# A nanobody against a molluscan glutaredoxin-2

The surface that this nanobody covers on molluscan mitochondrial glutaredoxin-2 is built from helices, a short strand and their connecting loops. It presents a histidine, patches of aliphatic side chains and charges of both signs.

Target sequence: MRSKLKLVAKKVVIYSKPGCPYCTMAKGIFTKFYLGKGDLDDEDYEVIELTKLPNGSQVQAELAKMTHARTVPRVFINGKCVGGGSETEQLHKTKQLGQMLKSK

Starting nanobody: EVQLVESGGGLVQPGGSLTLSCAASGFTFSDYPMAWYRQAPGKKRELVAGISIFGNTDYMDSVKGRFTISRDNAKNSVYLQMNSLRAEDTAVYYCATTLYYEGLYSNVWGQGTLVTVSS

A model of the two together, with the target as the first chain:
């Protein structure tokens, strides 16, 4: 059965919780190396802090269905989940992250 | 046509092992995380194990140390090695992914394969 979900609207979306070290790491990679440096504009980058949402548990349940993992962070680039902090770091270290930000 | 086809289920004694396989077709397999879910009679379908595009894994607590999810991108396949099986592992096991195309997400499931753990 196919279902259609519209949870991700920008080029980069990170679902995060405060106090999560991998969440901090994933956000830090974008802010230090990409945001505002010609690779990623502010309007194309969004962090959604699940604990600030009134429906945060519902959003987290939908994320688990979309990404097949219950953990934070959940990092989406061009609408596809690349994983969490470790996957974001791997993409950065292998220079793939910048190429993904240039693609549509 | 997008398809996920599970195989490898069967009847096994407690403490035994099974390997489930899932053959995928109709999409670029290496671009998507894959998962195994299970559903026992009268219960909600639950995520057993997931594997990212880079091979990082996540497991439900009750299967950690006993089950191993893996993928082979060359064969468009995902596997679940189940060891030390218990009666409570009895369920229909489903291979799954969620596809993304032009702003739309589509959940894809196989038809399932039955695993029965019984003396």
């Amino acid at each position: 059965m196919r279902s259609k979900l519209k949870l991700v609207a920008k080029k980069v979306v990170i679902y995060s919780k405060p106090g999560c070290p991998y969440c901090t790491m994933a956000k830090g990679i974008f802010t230090k190396f990409y945001l505002g440096k010609g690779d990623l504009d502010d309007e194309d980058y969004e962090v959604i802090e699940l604990t600030k949402l009134p429906n945060g548990s519902q959003v987290q349940a939908e994320l688990a269905k979309m990404t097949h993992a219950r953990t934070v962070p959940r990092v989406f680039i061009n609408g596809k989940c690349v994983g969490g902090g470790s996957e974001t770091e791997q993409l950065h270290k292998t220079k793939q992250l910048g190429q993904m930000l240039k693609s549509k | 046509e997008v398809q996920l086809v599970e195989s490898g289920g069967g009847l096994v004694q407690p403490g035994g092992s099974l390997t489930l396989s899932c053959a995928a077709s109709g999409f670029t397999f290496s671009d998507y995380p894959m998962a195994w879910y299970r559903q026992a009679p009268g219960k909600k379908r639950e995520l057993v194990a997931g594997i990212s595009i880079f091979g990082n894994t996540d497991y439900m607590d009750s299967v950690k140390g006993r089950f191993t999810i893996s993928r082979d991108n060359a064969k468009n396949s995902v596997y679940l090695q189940m060891n030390s099986l218990r009666a409570e592992d009895t369920a229909v096991y489903y291979c799954a992914t969620t596809l993304y195309y032009e702003g739309l997400y589509s959940n894809v499931w196989g038809q399932g394969t039955l695993v029965t753990v019984s003396s």

Residues are numbered sequentially along each chain, rather than by an antibody convention. At the start, binder A35, Y37, L47 and T98 surround target H68. Of the binder's three variable loops, CDR1 reaches target K80, CDR2 meets the helix bearing target E87 and L91, and CDR3 lies across target M66, G79 and the N-terminal segment.

All structures and outcomes here are computed rather than measured, with binding predicted from a model's score for the interface. Each design is made from, and compared with, the best design so far.

## CDR1, CDR2 and their neighbouring contacts

With D31E, predicted binding is essentially unchanged. Binder D31 in CDR1 forms a salt bridge with target K80, and the longer glutamate preserves it, suggesting that either acid can reach the lysine. Elsewhere, binder N107 gains contact with target M1, while binder Y105 stops packing against target G79. The starting design is retained.

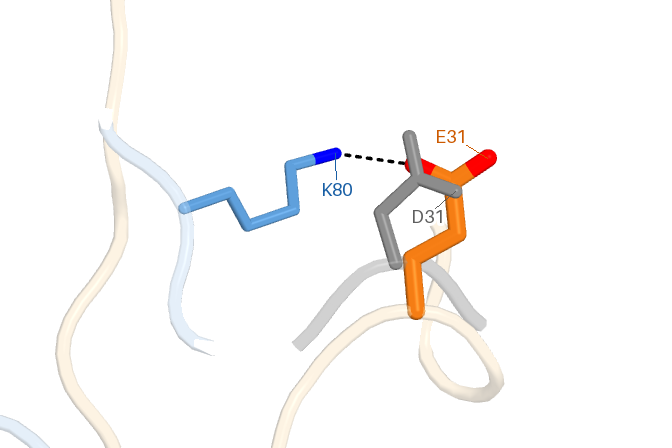
D31E beside target K80, with the old side chain in gray, the new one in orange and the target in blue. The close-ups each come from a single predicted structure, whose polar contacts are dashed; the discussion ignores those that don't recur across predictions.

D31R/Y32R/F54I scores far below the starting design. Originally, binder D31 pairs with target K80, Y32 grazes that lysine, and F54 rests on target E87 and L91. The variant has no reliably modelled binding position. Two arginines near a lysine could be repulsive, but their effect cannot be separated from that of F54I.

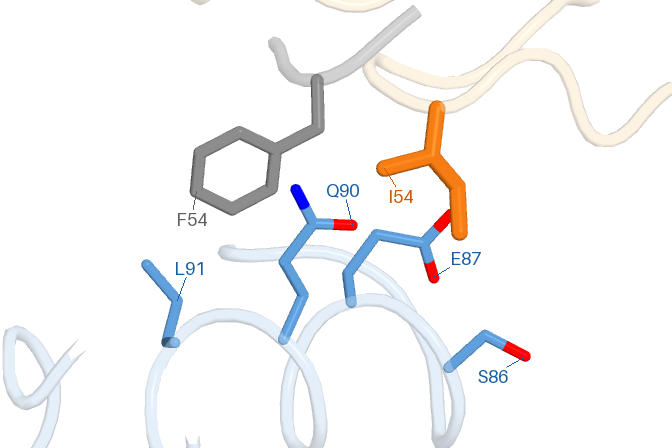
F54I with target S86, E87, Q90 and L91.

F54L, in CDR2, is predicted to strengthen binding greatly. Leucine keeps the phenylalanine's contacts with target E87 and L91 and adds Q90 on the same helix. Binder I53 also settles against target V82, and binder N107 against target M1. A smaller aliphatic side chain may fit this helix more closely than a rigid ring does. F54L is carried forward.

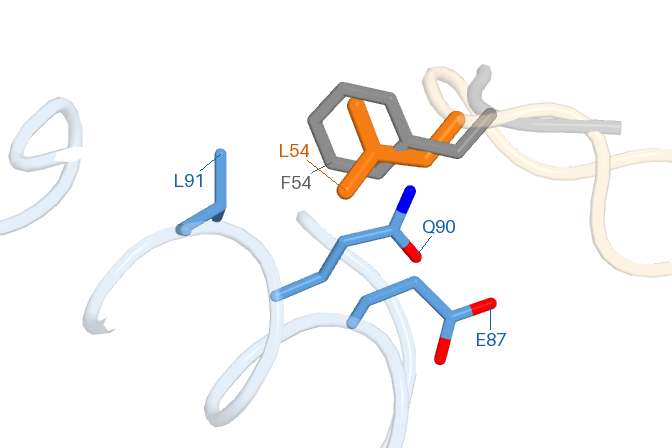
F54L with target E87, Q90 and L91.

S30G ranks about level with the best design so far. Neither serine nor glycine at this CDR1 position makes a lasting contact with the target, which may explain the tolerance. A salt bridge between binder D58 and target R70 disappears without evident cost. Serine stays.

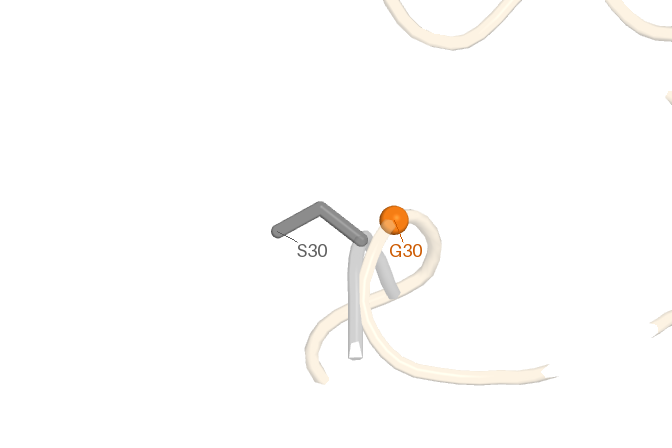
S30G, with no target residue near enough to be drawn.

N56G/N107S is superior by the score. In CDR2, N56 lies against target E87 and hydrogen-bonds to it, whereas glycine hardly reaches it. In CDR3, N107 touches target M1 and bonds to its backbone, whereas serine only brushes target M1 and R2. Both positions lose interactions, so the contacts do not explain the gain. The two changes are kept together.

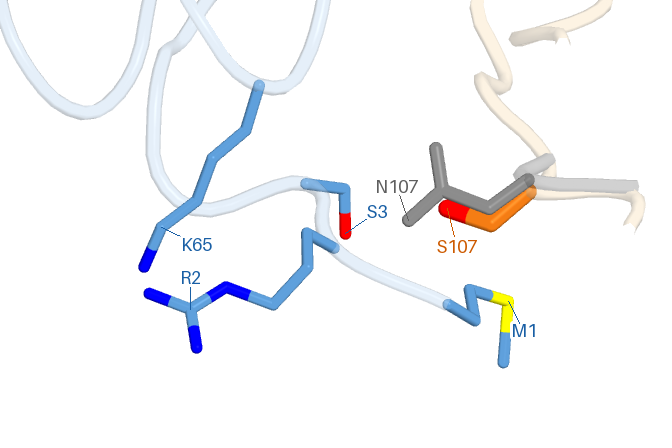
N107S with target M1, R2, S3 and K65.

## CDR3 and the loops at target V8 and G79

Predicted binding is improved by Y100L/L104K/S107D, all in CDR3. Binder Y100 lies on target G79 and K80, while its leucine replacement contacts G79 and the nonpolar V8. Position 104 has no persistent contact before or after. Aspartate at 107 turns a glancing contact into a salt bridge with target R2. Binder Y105 also gains packing against target V8, although binder T98 loses its hydrogen bond to the backbone of target K65.

Hydrophobic packing and charge pairing are both plausible contributors, but neither is isolated here. All three changes enter the best design so far.

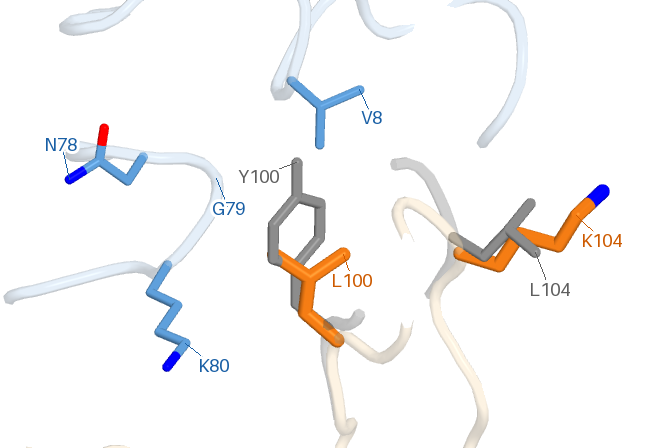
Y100L/L104K with target V8, N78, G79 and K80.

L100S ranks much lower. Serine makes a hydrogen bond to the backbone of target G79 but gives up leucine's packing against V8 and G79, and binder Y105 loses target V8 as well. This single change suggests that the patch needs nonpolar bulk, for which a hydrogen bond is a poor substitute.

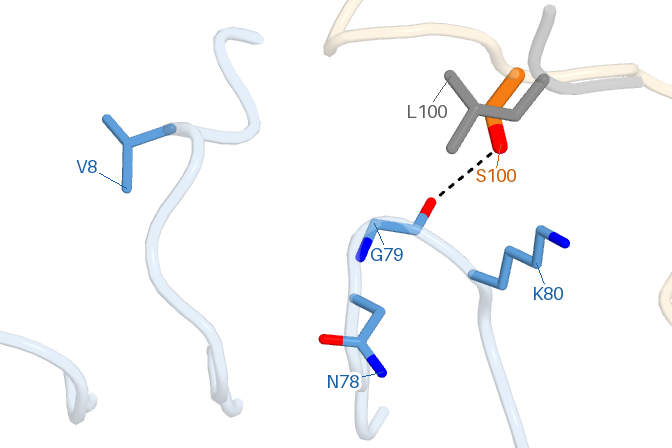
L100S with target V8, N78, G79 and K80.

L54I/L100Y/D107N is predicted to weaken binding substantially. Isoleucine at 54 retains target E87 and Q90 but loses L91. Tyrosine at 100 keeps target V8 and G79 and adds K80, while neutral asparagine at 107 forfeits the salt bridge to target R2. Binder P33 also parts from target T67. The lost charge pair and packing may outweigh the added contact, though no one change can be blamed.

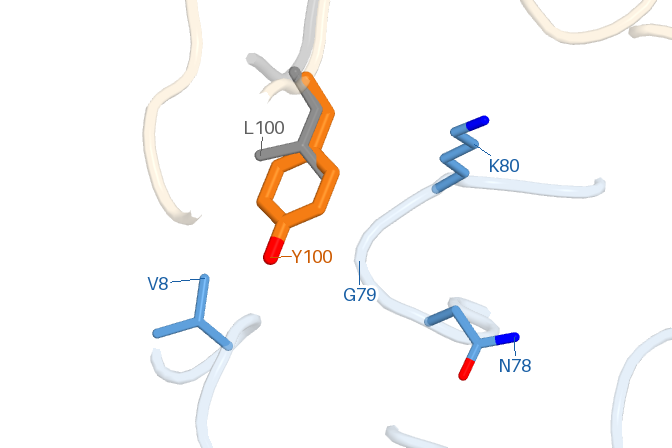
L100Y with target V8, N78, G79 and K80.

## The three loops around target H68

Y32N/L54W is far inferior by the score. Beforehand, binder Y32 only skims target K80, while L54 fits against target E87, Q90 and L91. Afterwards, the model cannot place the nanobody with confidence. Tryptophan may be too large for a site where leucine outperforms phenylalanine, although Y32N could also contribute.

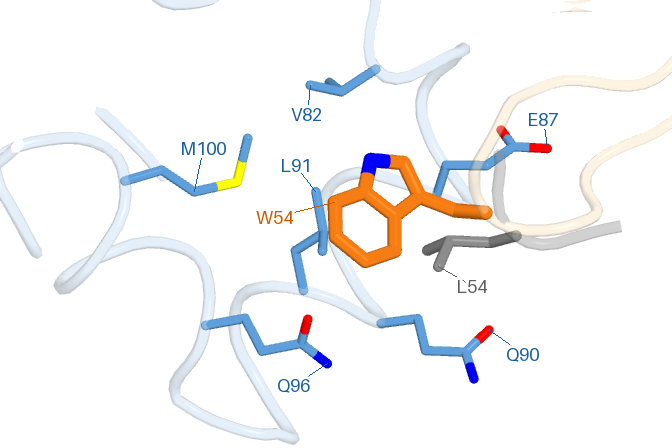
L54W with target V82, E87, Q90, L91, Q96 and M100.

For Y32L/G50V, predicted binding is sharply reduced. Both original residues make only marginal contact, Y32 with target K80 and G50, in CDR2, with target H68. No dependable arrangement emerges for the variant. A branched valine might crowd the space around the histidine, but the loss of the CDR1 tyrosine is another possible cause.

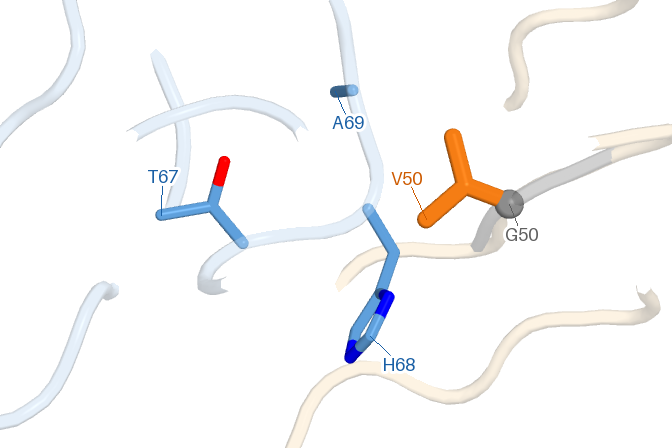
G50V laid onto the earlier design's pose, with target T67, H68 and A69.

L100F/Y105F scores far below the best design so far. In that design, binder L100 contacts target V8 and G79, while Y105 covers target L7, V8 and M66 and hydrogen-bonds to the G79 backbone. The variant's placement is too uncertain to assign contacts. Phenylalanine adds bulk at 100 and removes a hydroxyl at 105, and either could disturb their shared patch.

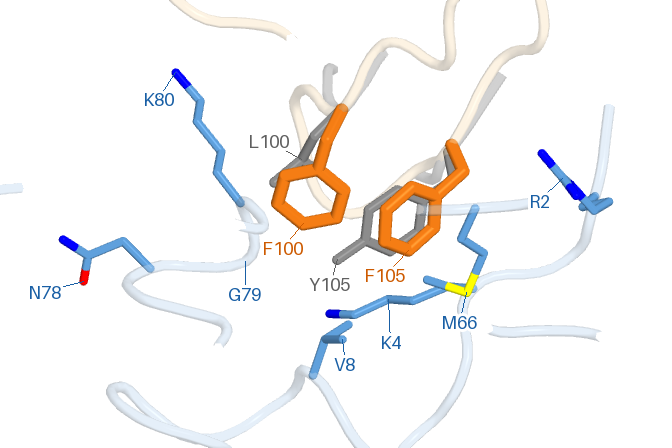
L100F/Y105F with target R2, K4, V8, M66, N78, G79 and K80.

Y32N/G56H ranks lower. Asparagine at 32 loses the tyrosine's faint contact with target K80. Where glycine scarcely meets target E87, histidine at 56 lies against S86 and E87 and hydrogen-bonds to Q90. However, binder D31 loses its salt bridge to target K80, and binder P33 its packing against target T67, so gains in CDR2 may come at the expense of CDR1. A defined complex survives here with Y32N, which points toward tryptophan as the greater problem in Y32N/L54W.

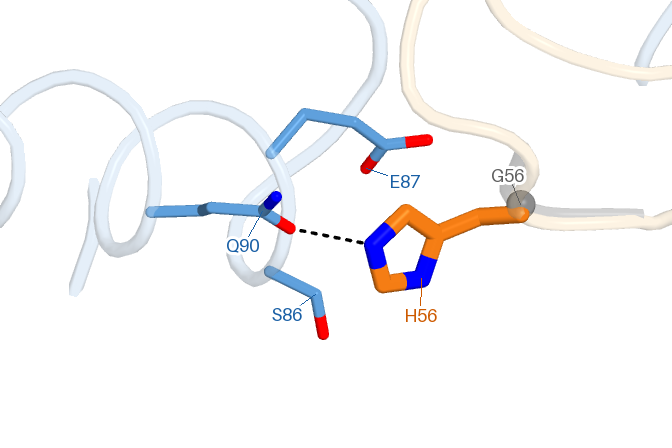
G56H with target S86, E87 and Q90.

S52I/D58E/Y105A is predicted to weaken binding severely. In CDR2, S52 hydrogen-bonds to target E87, while D58 touches target A69 and engages both the backbone and the charge of R70. In CDR3, Y105 spans target L7, V8 and M66. The variant yields no trustworthy complex. Isoleucine removes a hydroxyl, glutamate lengthens an acid and alanine deletes a ring, and their individual costs remain unresolved.

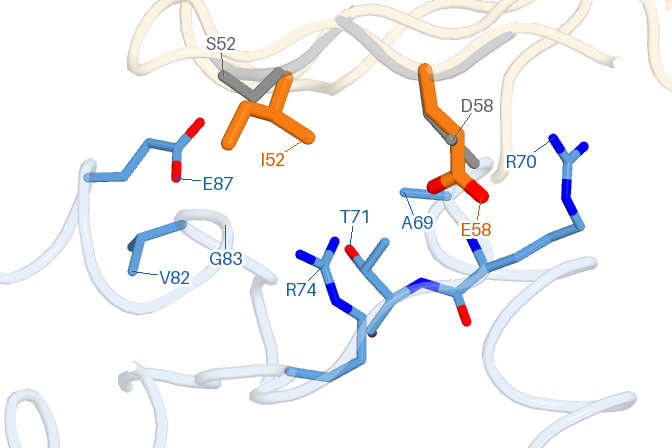
S52I/D58E laid onto the earlier design's pose, with target A69, R70, T71, R74, V82, G83 and E87.

## The aliphatic contacts of CDR2 and CDR3

L54I alone leaves predicted binding about the same. Like leucine, isoleucine contacts target E87, Q90 and L91, so aliphatic character and size seem to matter more than branching. This suggests that the earlier losses in designs containing I54 depend on their accompanying changes. Leucine is retained.

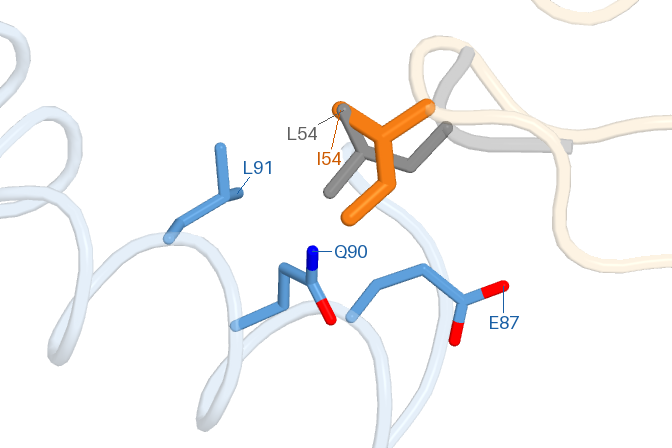
L54I with target E87, Q90 and L91.

L100F/D107G is inferior by the score. Phenylalanine at 100 keeps target G79 but exchanges V8 for K80, and glycine at 107 abandons the salt bridge with target R2. Binder T98 regains its hydrogen bond to the backbone of target K65, apparently without making up the difference. Because F100 permits a defined complex here, Y105F probably contributes to the larger loss in L100F/Y105F.

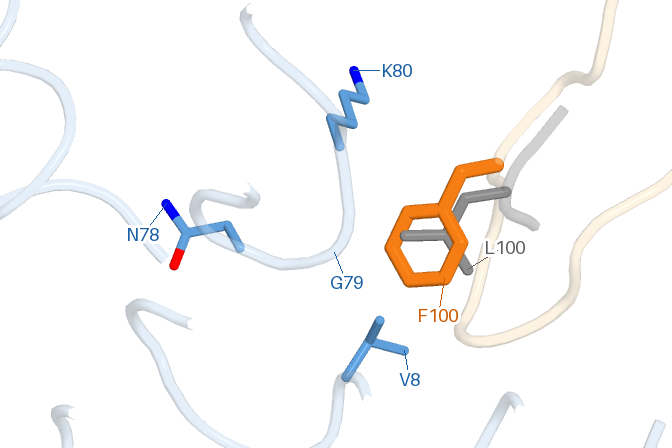
L100F with target V8, N78, G79 and K80.

I53M scores roughly level with the best design so far. Both isoleucine and methionine at this CDR2 position rest on V82 in the target's strand, which appears to accept either hydrophobic shape. Isoleucine stays.

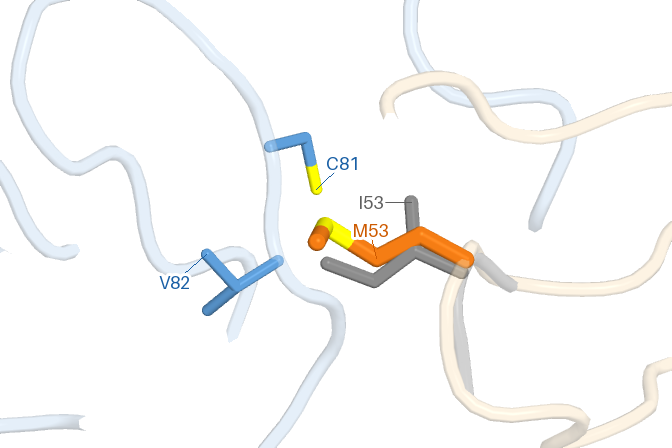
I53M with target C81 and V82.

## The whole interface

The best design overall carries F54L/N56G/Y100L/L104K/N107D, with position 107 having passed through serine. It ranks far higher than the starting nanobody, and its interface is predicted with confidence.

Final nanobody: EVQLVESGGGLVQPGGSLTLSCAASGFTFSDYPMAWYRQAPGKKRELVAGISILGGTDYMDSVKGRFTISRDNAKNSVYLQMNSLRAEDTAVYYCATTLLYEGKYSDVWGQGTLVTVSS

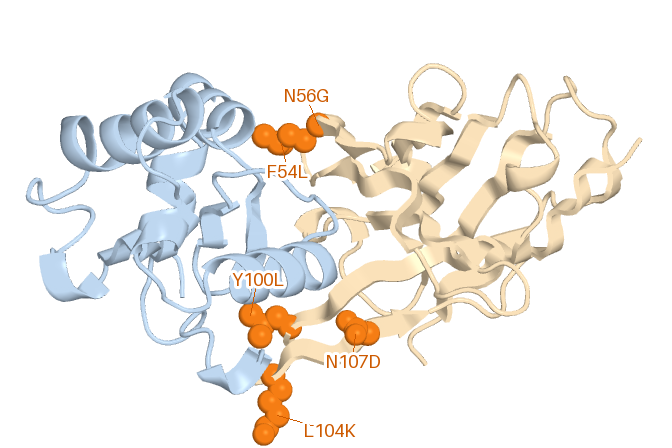
The final complex, with the target in pale blue, the binder in pale orange and the side chains that differ from the start as orange spheres.

The predictions favor a binder that encloses target H68 and holds the patches on either side. Binder A35, Y37, L47 and T98 supply packing and hydrogen bonds to the histidine, although no design tests them directly. Against the helix at target E87, Q90 and L91, binder position 54 does best with leucine or isoleucine. Beside it, isoleucine or methionine at 53 covers target V82, and S52 offers a hydroxyl to target E87.

Around target V8 and G79, the favored binder residues are leucine at 100 and, on less direct evidence, tyrosine at 105. Acidic residues at binder 31, 58 and 107 complement target K80, R70 and R2, respectively, though the R70 salt bridge appears dispensable in one design.

The clearest things to avoid are a small polar residue such as serine at binder 100 and an aromatic ring at 54. Combined changes also argue, more tentatively, against positive charge at 31 and 32, added bulk at glycines 50 and 56, and removal of the acid at 107. Overall, the predictions favor well-sized nonpolar side chains and complementary charges over simply adding hydrogen bonds.